Substitutions in a nanobody against a DJ-1/PfpI domain-containing protein

A site built largely from loops poses a mixed chemical problem: nonpolar side chains lie among charges and exposed backbone, and a binder must cover the former without leaving the latter stripped of water and unpaired. The site examined here belonged to a DJ-1/PfpI domain-containing protein from Euteleostomi, and the binder was a 117-residue nanobody. Binding was never measured, and all structures and outcomes were computed predictions.

Target sequence: MARKHLKPPVSAEEEDVEEEGVLPADRSAMLTLLHRCSRNFLTFSTIQAGNRSYYTTQMGKRVAVVLAGCGVYDGSEIHEASAVLVHLSRRGASVNMFAPNIDQMHVVNHLKGEPSEEKRNVLVESARLARGDIQDLSKLSVKDHDAVIFPGGFGAAKNLCTWAMQGKDCSVNDEVKATLQAFHGEGKPIGLCCISPVLAAKVYPDTTDTAAAINQLGCKHVSKGVSESHVDEKNKLVTTSAFMCKAPIHEIFDGIGAMVQDVLKLA

Starting nanobody: EVQLVESGGGLVQPGRSLTLSCAASGFDVLYAKMGWYRQAPGKQRELVAAINQFATRYADSVKGRFTISRDNAKNSIYLQMNSLRPEDTALYYCAARDLLTMKEEYWGQGTQVTVSS

Here is the predicted structure of the unmutated complex.
């Protein structure tokens, strides 16, 4: 009876930390520890960069993520935005987040699916997803990034353009339009989830493959293909249905992963 | 102009099945919160099942027996009602709110379901 349940320990996570179990003589581990110490005294921005400190390649891709608020009915879809960030992190990309500094078109009680009289700001709400590390979309420079990704959520159709109210006659927010034009004009890939492909279809109406994909997803919802992406190679537009399909959340997560992978391949 | 047209009601014996349909026009069901409600004589209207782009929800009294579904190509929702009981007798309504526009909630005229021997 000497088997004590006090032995879990391990501490395997801490031993993941203690260098004696980690590749001895690995100077990279020592540099990582120094980097961690310094970030404890700086700011949350140092903490947010932590995933770039140890396992990031020197030539990791730089990806802009454009958010439209926080919440599926009036902003960015939280699970889609989180999945984009997780998949980018797993593939060693660095991330800068942006959102327009504008009023939300709607504020929605997500419990009831009803409009609220509250007023909210898209950039302020997007900061909830970004953990405060976000800039005004006007600060996004295409020259500092290799790709841009737009997670879904109805905020893309309400705040980044007026599609929710005006359909095909919508206008795209000027900063969003400029962003799309800059990345496309420099031949840099654009990733779009869920309803966000309407932004590209409106700015580039002659991108027939992208428009056809939107029509199929919007008009012919099917559960197959939810874990896949669609690539318009000519225009470097990568799309995935995400929550436009009814599927288990992990299958939707995998589809966003496929989209992220294809964006990074084209970057 | 928004319209919701229910169909598929009728008289059935206990234990049998019916499928209700609600055809929508004037909005895209993909972007809507939609549901089936029912009202028995002398009772208040109650939610039976709801569906949106992401989830479904059921009243406790119908869980395991009723299934709500959506067909985007036909712009319609359905209610498959299995193992029907006399207490399921009611006027069944389709209701919707377009989550993109956030305009008022729309209601159909209803379809009668009667479960009796």
């Amino acid at each position: 009876m000497a088997r004590k349940h006090l032995k879990p320990p391990v501490s395997a996570e801490e031993e993941d930390v203690e260098e004696e179990g980690v590749l001895p003589a690995d100077r990279s581990a020592m540099l990582t520890l120094l980097h961690r110490c310094s970030r404890n005294f700086l700011t949350f921005s140092t903490i947010q960069a932590g995933n770039r400190s140890y396992y990031t390649t020197q030539m990791g891709k730089r990806v802009a993520v454009v958010l439209a608020g926080c919440g599926v009915y009036d902003g960015s879809e939280i699970h889609e935005a989180s999945a984009v960030l997780v998949h980018l992190s797993r593939r060693g990309a660095s991330v800068n987040m942006f959102a327009p500094n504008i009023d939300q078109m709607h504020v929605v009680n997500h419990l009831k699916g009803e409009p609220s009289e509250e007023k909210r700001n898209v950039l302020v709400e997007s900061a909830r997803l970004a953990r405060g590390d976000i800039q005004d979309l006007s600060k996004l420079s295409v020259k500092d990034h290799d790709a841009v990704i737009f997670p879904g959520g109805f905020g893309a159709a309400k705040n980044l353009c007026t599609w929710a109210m005006q359909g095909k006659d919508c206008s795209v927010n000027d900063e969003v339009k400029a962003t799309l034009q800059a990345f496309h004009g420099e031949g840099k890939p654009i990733g779009l989830c869920c309803i966000s492909p309407v932004l590209a279809a409106k700015v580039y109406p002659d991108t027939t493959d992208t428009a056809a994909a939107i029509n199929q997803l919007g008009c012919k919802h099917v559960s197959k293909g939810v874990s896949e992406s669609h690539v318009d190679e000519k225009n470097k537009l990568v799309t995935t249905s995400a929550f436009m399909c009814k599927a288990p959340i992990h299958e939707i997560f995998d589809g966003i992963g496929a989209m992220v992978q294809d964006v990074l391949k084209l970057a | 102009e928004v319209q919701l047209v229910e169909s598929g009601g009728g008289l059935v014996q206990p234990g049998r099945s019916l499928t209700l349909s609600c055809a929508a026009s004037g909005f895209d069901v993909l972007y809507a919160k939609m549901g089936w409600y029912r009202q028995a004589p002398g009772k208040q209207r109650e939610l039976v099942a709801a569906i949106n782009q992401f989830a479904t929800r059921y009243a406790d009294s119908v869980k395991g027996r009723f299934t709500i579904s959506r067909d985007n190509a036909k712009n319609s929702i359905y209610l498959q009602m299995n193992s029907l009981r006399p207490e399921d007798t009611a006027l069944y309504y389709c209701a919707a709110r377009d989550l993109l526009t956030m305009k008022e909630e729309y209601w159909g005229q209803g379809t009668q379901v009667t479960v009796s021997s």

Residues were numbered sequentially along each chain, without an antibody numbering scheme. In the nanobody's first binding loop, CDR1, L30 and Y31 initially lay against target M244. In CDR2, N52 hydrogen-bonded to target Y73, while CDR3 spanned a surface including target H106, P115, F154 and M165. Each trial applied script-chosen substitutions to the incumbent, the best nanobody so far.

In trial 1, K33E+R97W severely undermined the predicted interaction, and the starting design remained the incumbent. K33 in CDR1 had hydrogen-bonded to the backbone of target K112, and R97 in CDR3 had rested on target P115. The variant could not be placed reliably. Glutamate cannot replace lysine as a hydrogen-bond donor, and tryptophan is more rigid than arginine, so either change could have been responsible.

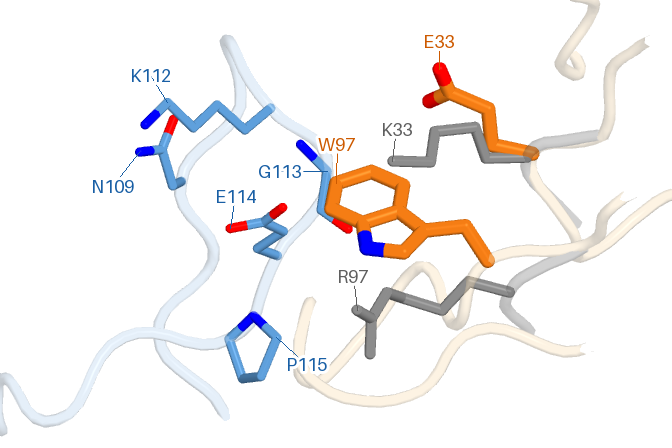
K33E+R97W is laid onto the earlier pose near target K112, E114 and P115, with old side chains gray, new ones orange and target residues blue. Only one of the repeated predictions is pictured each time, with dashes for its possible hydrogen bonds; the text goes by what most predictions agree on, which may be fewer bonds.

In trial 2, the modelled complex carrying F54H appeared more stable, and this variant became the incumbent. The CDR2 phenylalanine had contacted target V72, Y73 and F243, whereas the smaller, more polar histidine kept only F243. Nanobody Q53 also lost its hydrogen bond to the target F243 backbone. These contacts did not explain the gain.

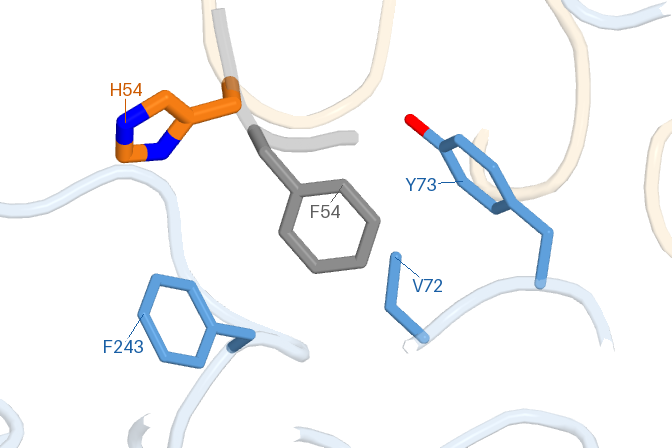
F54H is shown beside target V72, Y73 and F243.

With M102Q in place in trial 3, the target was predicted to be engaged less well than by the incumbent. M102 in CDR3 had nestled among target H106, V108, E114 and P115. The variant adopted a different pose, with glutamine against target W163. Glutamine is close to methionine in size, which suggested that its polar amide was poorly suited to the original niche.

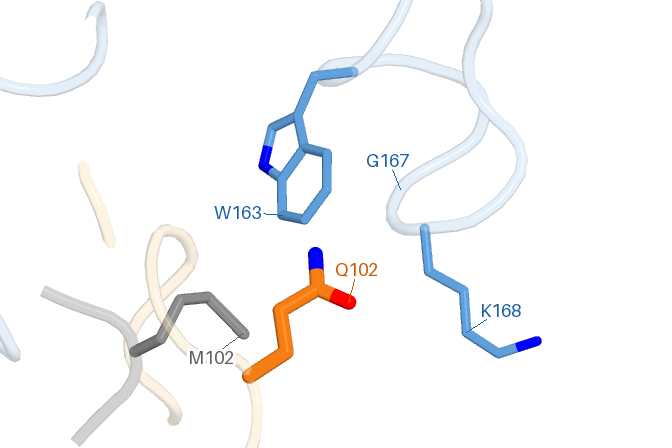
M102Q is shown near target W163, G167 and K168, with the old binder laid onto the new pose.

Trial 4 tested Q53E, and predicted binding dropped. In the incumbent, this CDR2 glutamine lay against target F154, whereas the glutamate only grazed target V72 and Y73. A carboxylate is costly to remove from water, and these largely nonpolar neighbors probably offered little compensation.

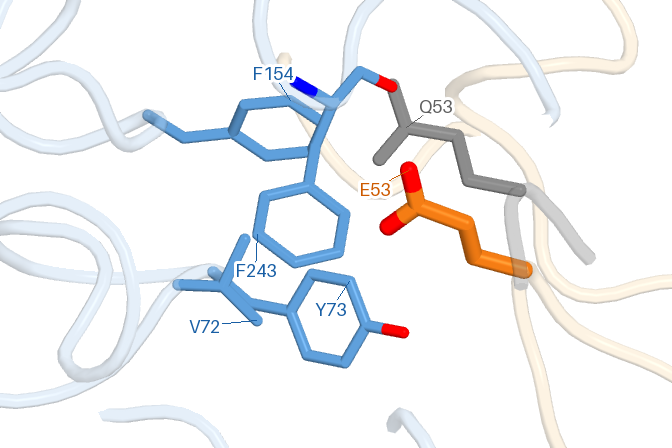
Q53E is shown with target V72, Y73, F154 and F243.

Computationally, the M102W nanobody of trial 5 bound far less favorably than the incumbent. The pose again differed, and position 102 left target H106, V108, E114 and P115 for W163, G167 and K168. The indole was probably too bulky for the niche that methionine had occupied. Together with the glutamine result, this implied limits on both size and polarity.

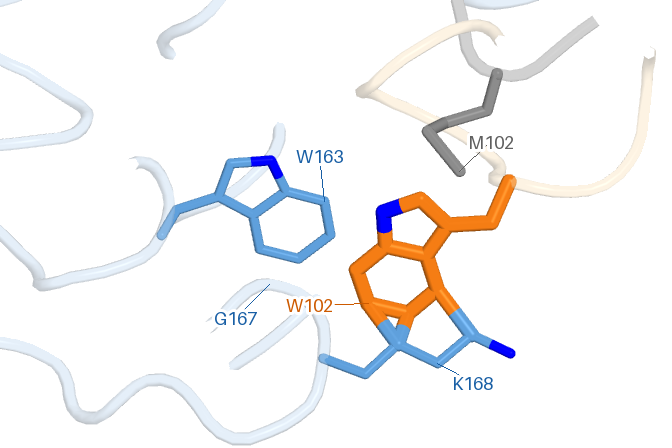
M102W is shown near target W163, G167 and K168, with the old binder superimposed on the new pose.

In trial 6, the effect of L99T was a large reduction in predicted target engagement. L99 in CDR3 had packed against target Y73, G113 and F154, with a backbone hydrogen bond to target K158. No dependable pose emerged for the variant. Shorter, polar and branched near the backbone, threonine presumably could not fill the space by the aromatic rings as leucine had.

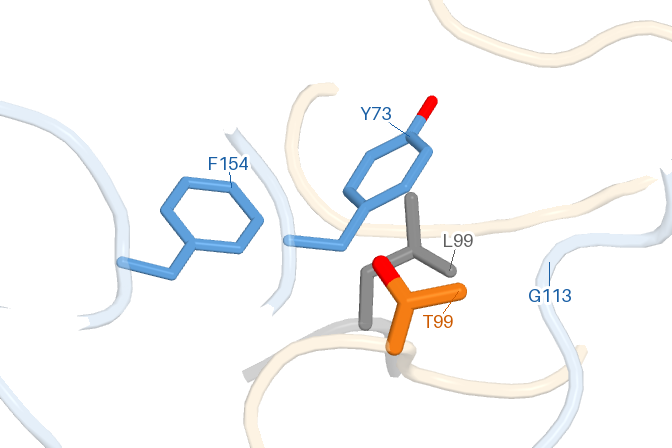
L99T is shown with target Y73, G113 and F154.

In trial 7, K33L weakened the computed interaction. Lysine's hydrogen bond to the target K112 backbone disappeared, and leucine made only glancing contact with target K112 and G113. Changed alone this time, position 33 appeared to need the reach and donor group of lysine.

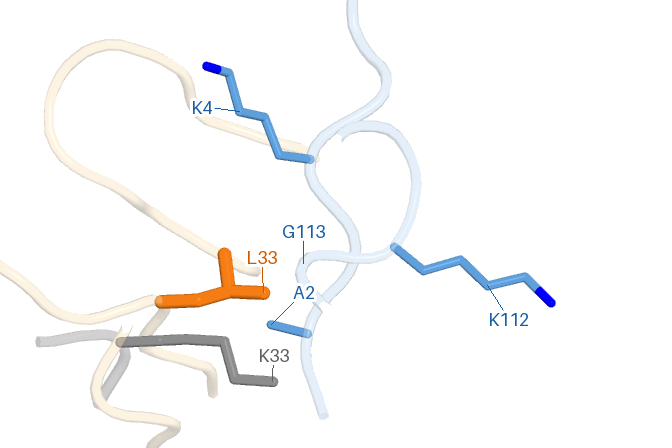
K33L is shown beside target K112 and G113.

Carrying N52M, the modelled complex of trial 8 appeared more stable than the incumbent's, and the substitution was kept alongside F54H. By this stage N52 in CDR2 only brushed target Y73. Methionine settled against both Y73 and G113 of the target, while nanobody Q53 gained contact with target Y73 and nanobody R97 with target P115. The longer, flexible, nonpolar side chain plausibly filled a gap that asparagine had left.

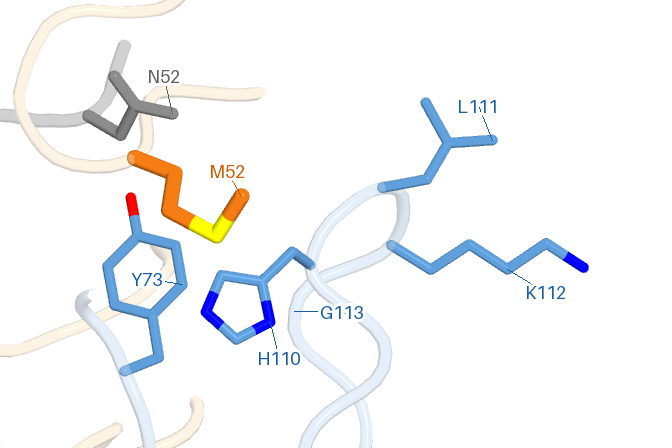
N52M is shown with target Y73 and the H110 to G113 loop.

With H54K+T101Y in place in trial 9, predicted engagement was far worse than with the incumbent. In that design, H54 now hydrogen-bonded to the target F243 backbone and leaned on target K246. T101 in CDR3 made a backbone hydrogen bond to target H106 and touched target M165. The variant had no trustworthy pose. Lysine might have been repelled by target K246, or tyrosine might have crowded CDR3, but the effects could not be separated.

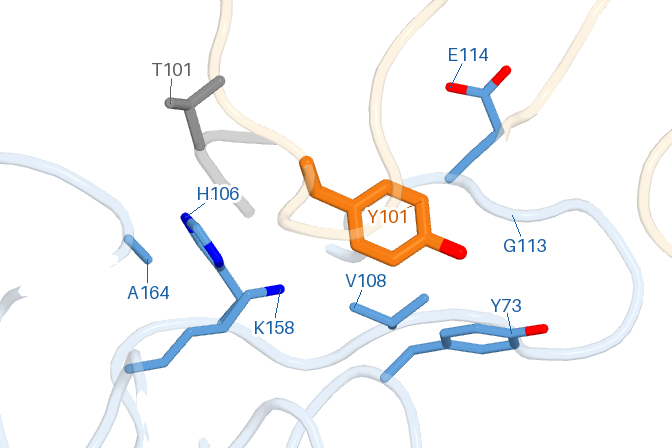
T101Y is shown near target H106, V108, K158 and A164.

Trial 10 tested H54W+M102L; predicted binding held about steady, and the incumbent was retained. Tryptophan preserved the hydrogen bond to the target F243 backbone and lay against target C245 and K246. Leucine stayed among target H106, V108 and P115 but did not reach E114, and nanobody T101 lost its backbone bond to target H106. Both replacements conserved the local chemistry, a ring NH and a medium-sized nonpolar chain respectively, although opposing effects could have cancelled.

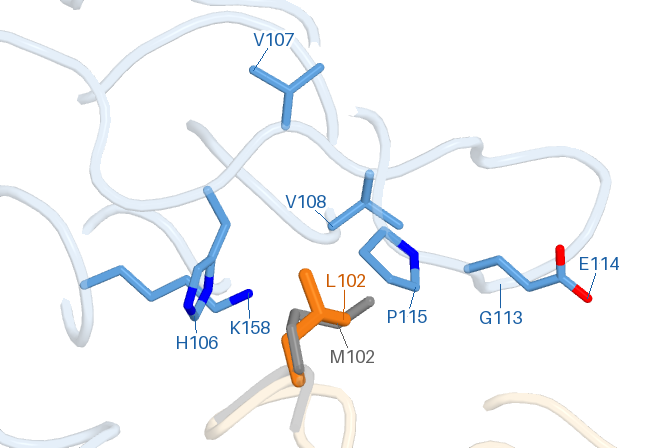
M102L is shown with target H106, V108, E114 and P115.

Computationally, the H54I+T101M nanobody of trial 11 bound less favorably than the incumbent. Isoleucine made no persistent target contact, giving up histidine's interactions with target F243 and K246. Methionine at 101 still touched target M165 but lacked the backbone hydrogen bond to target H106. Each position had thus lost a polar anchor, and either loss could have mattered.

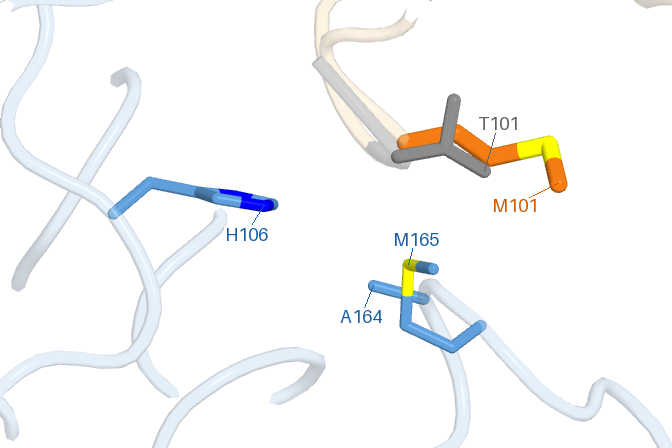
T101M is shown beside target H106, A164 and M165.

In trial 12, the effect of M52T+L99Y was a sharp fall in modelled engagement. Threonine scarcely reached target Y73, where methionine had covered both Y73 and G113. Tyrosine at 99 kept leucine's partners, but the pose shifted: nanobody Q53 and H54 lost their packing against target Y73 and K246 respectively, while nanobody K103 met target M165. The larger ring may have displaced the binder, or the shorter threonine may have loosened CDR2.

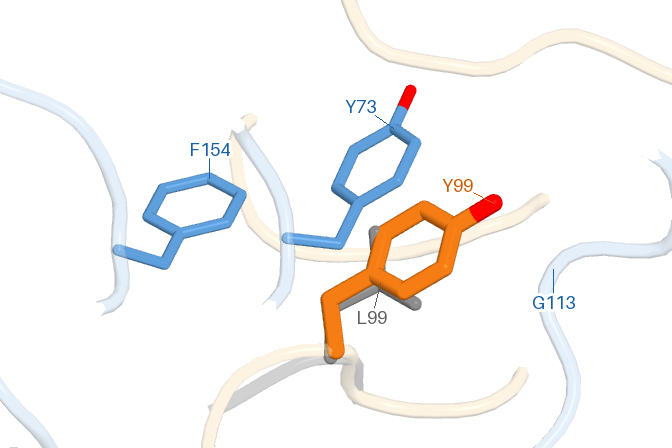
L99Y is shown with target Y73, G113 and F154, with the old binder laid onto the new pose.

In trial 13, L30F+Q53L reinforced the predicted interaction, and both substitutions passed into the incumbent. Phenylalanine in CDR1 rested on target M244, as leucine had. At position 53, leucine contacted target F154 as well as Y73, which glutamine had already reached, and nanobody M52 gained contact with target K112. A hydrocarbon side chain plausibly suited these aromatic rings better than an amide, but neither substitution was tested alone.

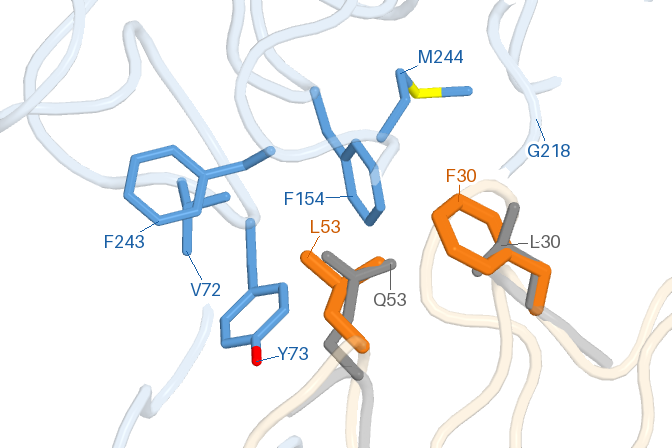
L30F+Q53L is shown with target Y73, F154, F243 and M244.

Carrying M52E, the modelled complex of trial 14 appeared less stable than the incumbent's. Methionine had lain along target K112 and G113, whereas glutamate contacted target Y73. Nanobody K33 lost a salt bridge to target E114, and nanobody L100 lost a backbone hydrogen bond to target H106. The added negative charge may have both spoiled the packing and disturbed the nearby ion pair.

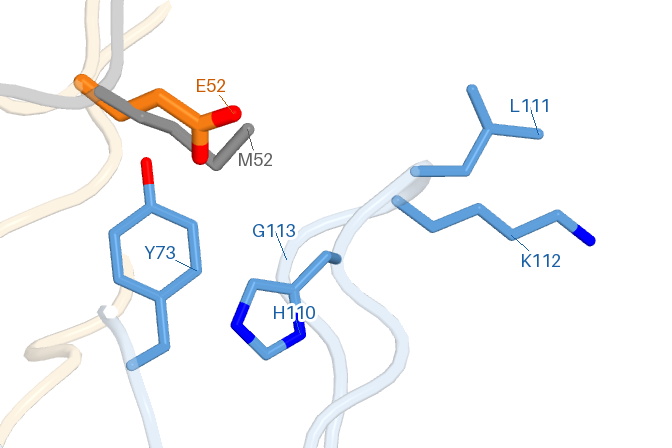
M52E is shown near target Y73, K112 and G113.

With L99R+T101R in place in trial 15, the target was engaged far less well in the prediction. R99 kept contact with target G113, F154 and K158 and added a hydrogen bond to the G113 backbone, but lost Y73. R101 still touched target M165, without the backbone bond to target H106. The pose shifted, nanobody M52 left target K112, and hydrogen bonds from nanobody R57 and L100 to target L111 and H106, respectively, disappeared. The new bond apparently could not offset the cost of accommodating long, charged side chains, though the share of each remained unresolved.

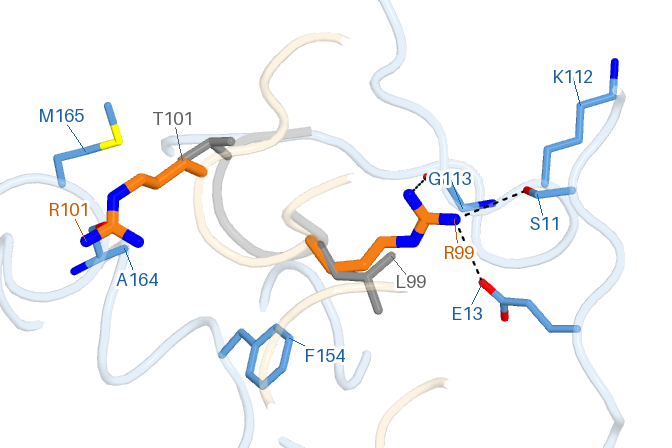
L99R+T101R is shown near target G113, F154 and M165, with the old binder superimposed on the new pose.

Trial 16 tested H54Y; computed binding was essentially unchanged, and histidine was kept. In the incumbent, H54 hydrogen-bonded to the backbone at target F243 and C245. Tyrosine bonded instead to the backbone at target M244 and K246, and both rings rested on C245 and K246. This loop seemed able to accept different rings bearing a hydrogen-bonding group.

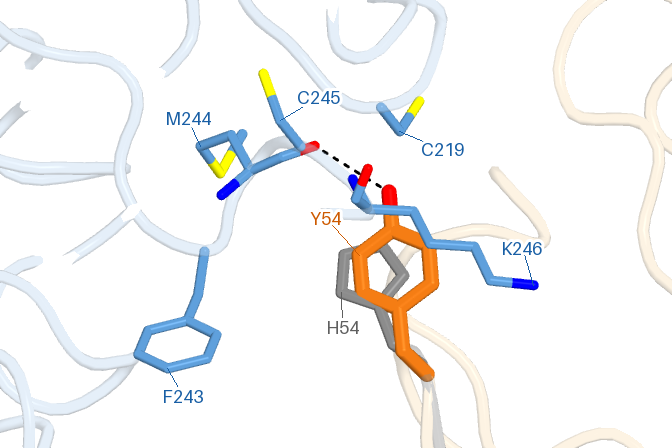
H54Y is shown beside target F243, M244, C245 and K246.

Computationally, the L53F nanobody of trial 17 bound comparably to the incumbent and did not replace it. Phenylalanine retained target Y73 and F154 and also reached F243. Nanobody H54 gained packing against target F243, while nanobody M52 gained a backbone hydrogen bond to target Y73 but lost target K112. The additional contacts brought no evident benefit, suggesting that leucine already supplied enough nonpolar surface.

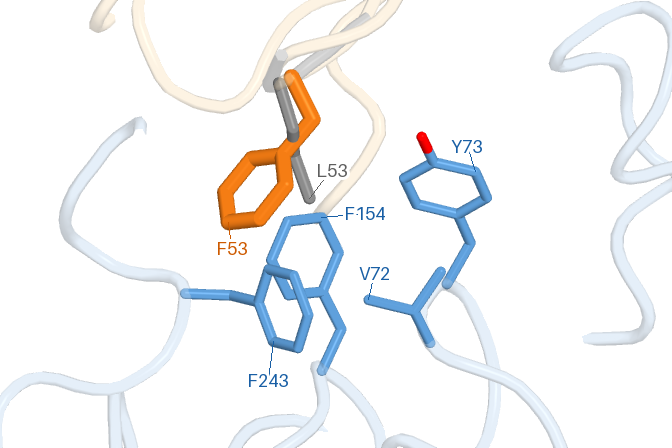
L53F is shown with target V72, Y73, F154 and F243.

The best design of the series was that of trial 13, carrying L30F+N52M+Q53L+F54H. It ranked far above the starting nanobody, and its interface was predicted with confidence.

Final nanobody: EVQLVESGGGLVQPGRSLTLSCAASGFDVFYAKMGWYRQAPGKQRELVAAIMLHATRYADSVKGRFTISRDNAKNSIYLQMNSLRPEDTALYYCAARDLLTMKEEYWGQGTQVTVSS

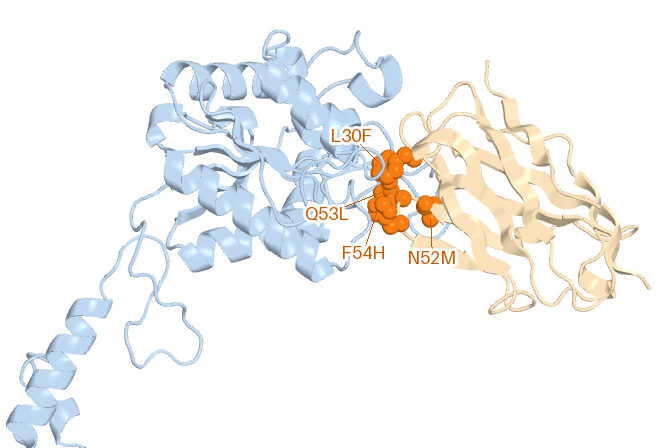
The whole final complex is shown with the target pale blue, the nanobody pale orange and the side chains that differ from the start as orange spheres.

Overall, the predictions favored nonpolar cover for target Y73 and F154, supplied by leucine at nanobody position 99 and leucine or phenylalanine at 53. They favored methionine at 52 against target K112 and G113, and a medium-sized nonpolar residue at 102 beside target H106, V108 and P115, either methionine or possibly leucine. Nanobody F30 and Y31 covered target M244, and nanobody L100 lay on target F154 and A164, although their individual contributions were not established.

Around this packing, the predictions favored polar groups that met the target's backbone: lysine at nanobody position 33, which also paired with target E114, and a hydrogen-bonding ring at 54, whether histidine, tyrosine or possibly tryptophan. They disfavored glutamate at 52 or 53, leucine at 33, threonine at 99, and glutamine or tryptophan at 102. Larger residues at 99 or 101 appeared only in paired substitutions, all predicted to bind worse, so leucine and threonine remained the best-supported choices there.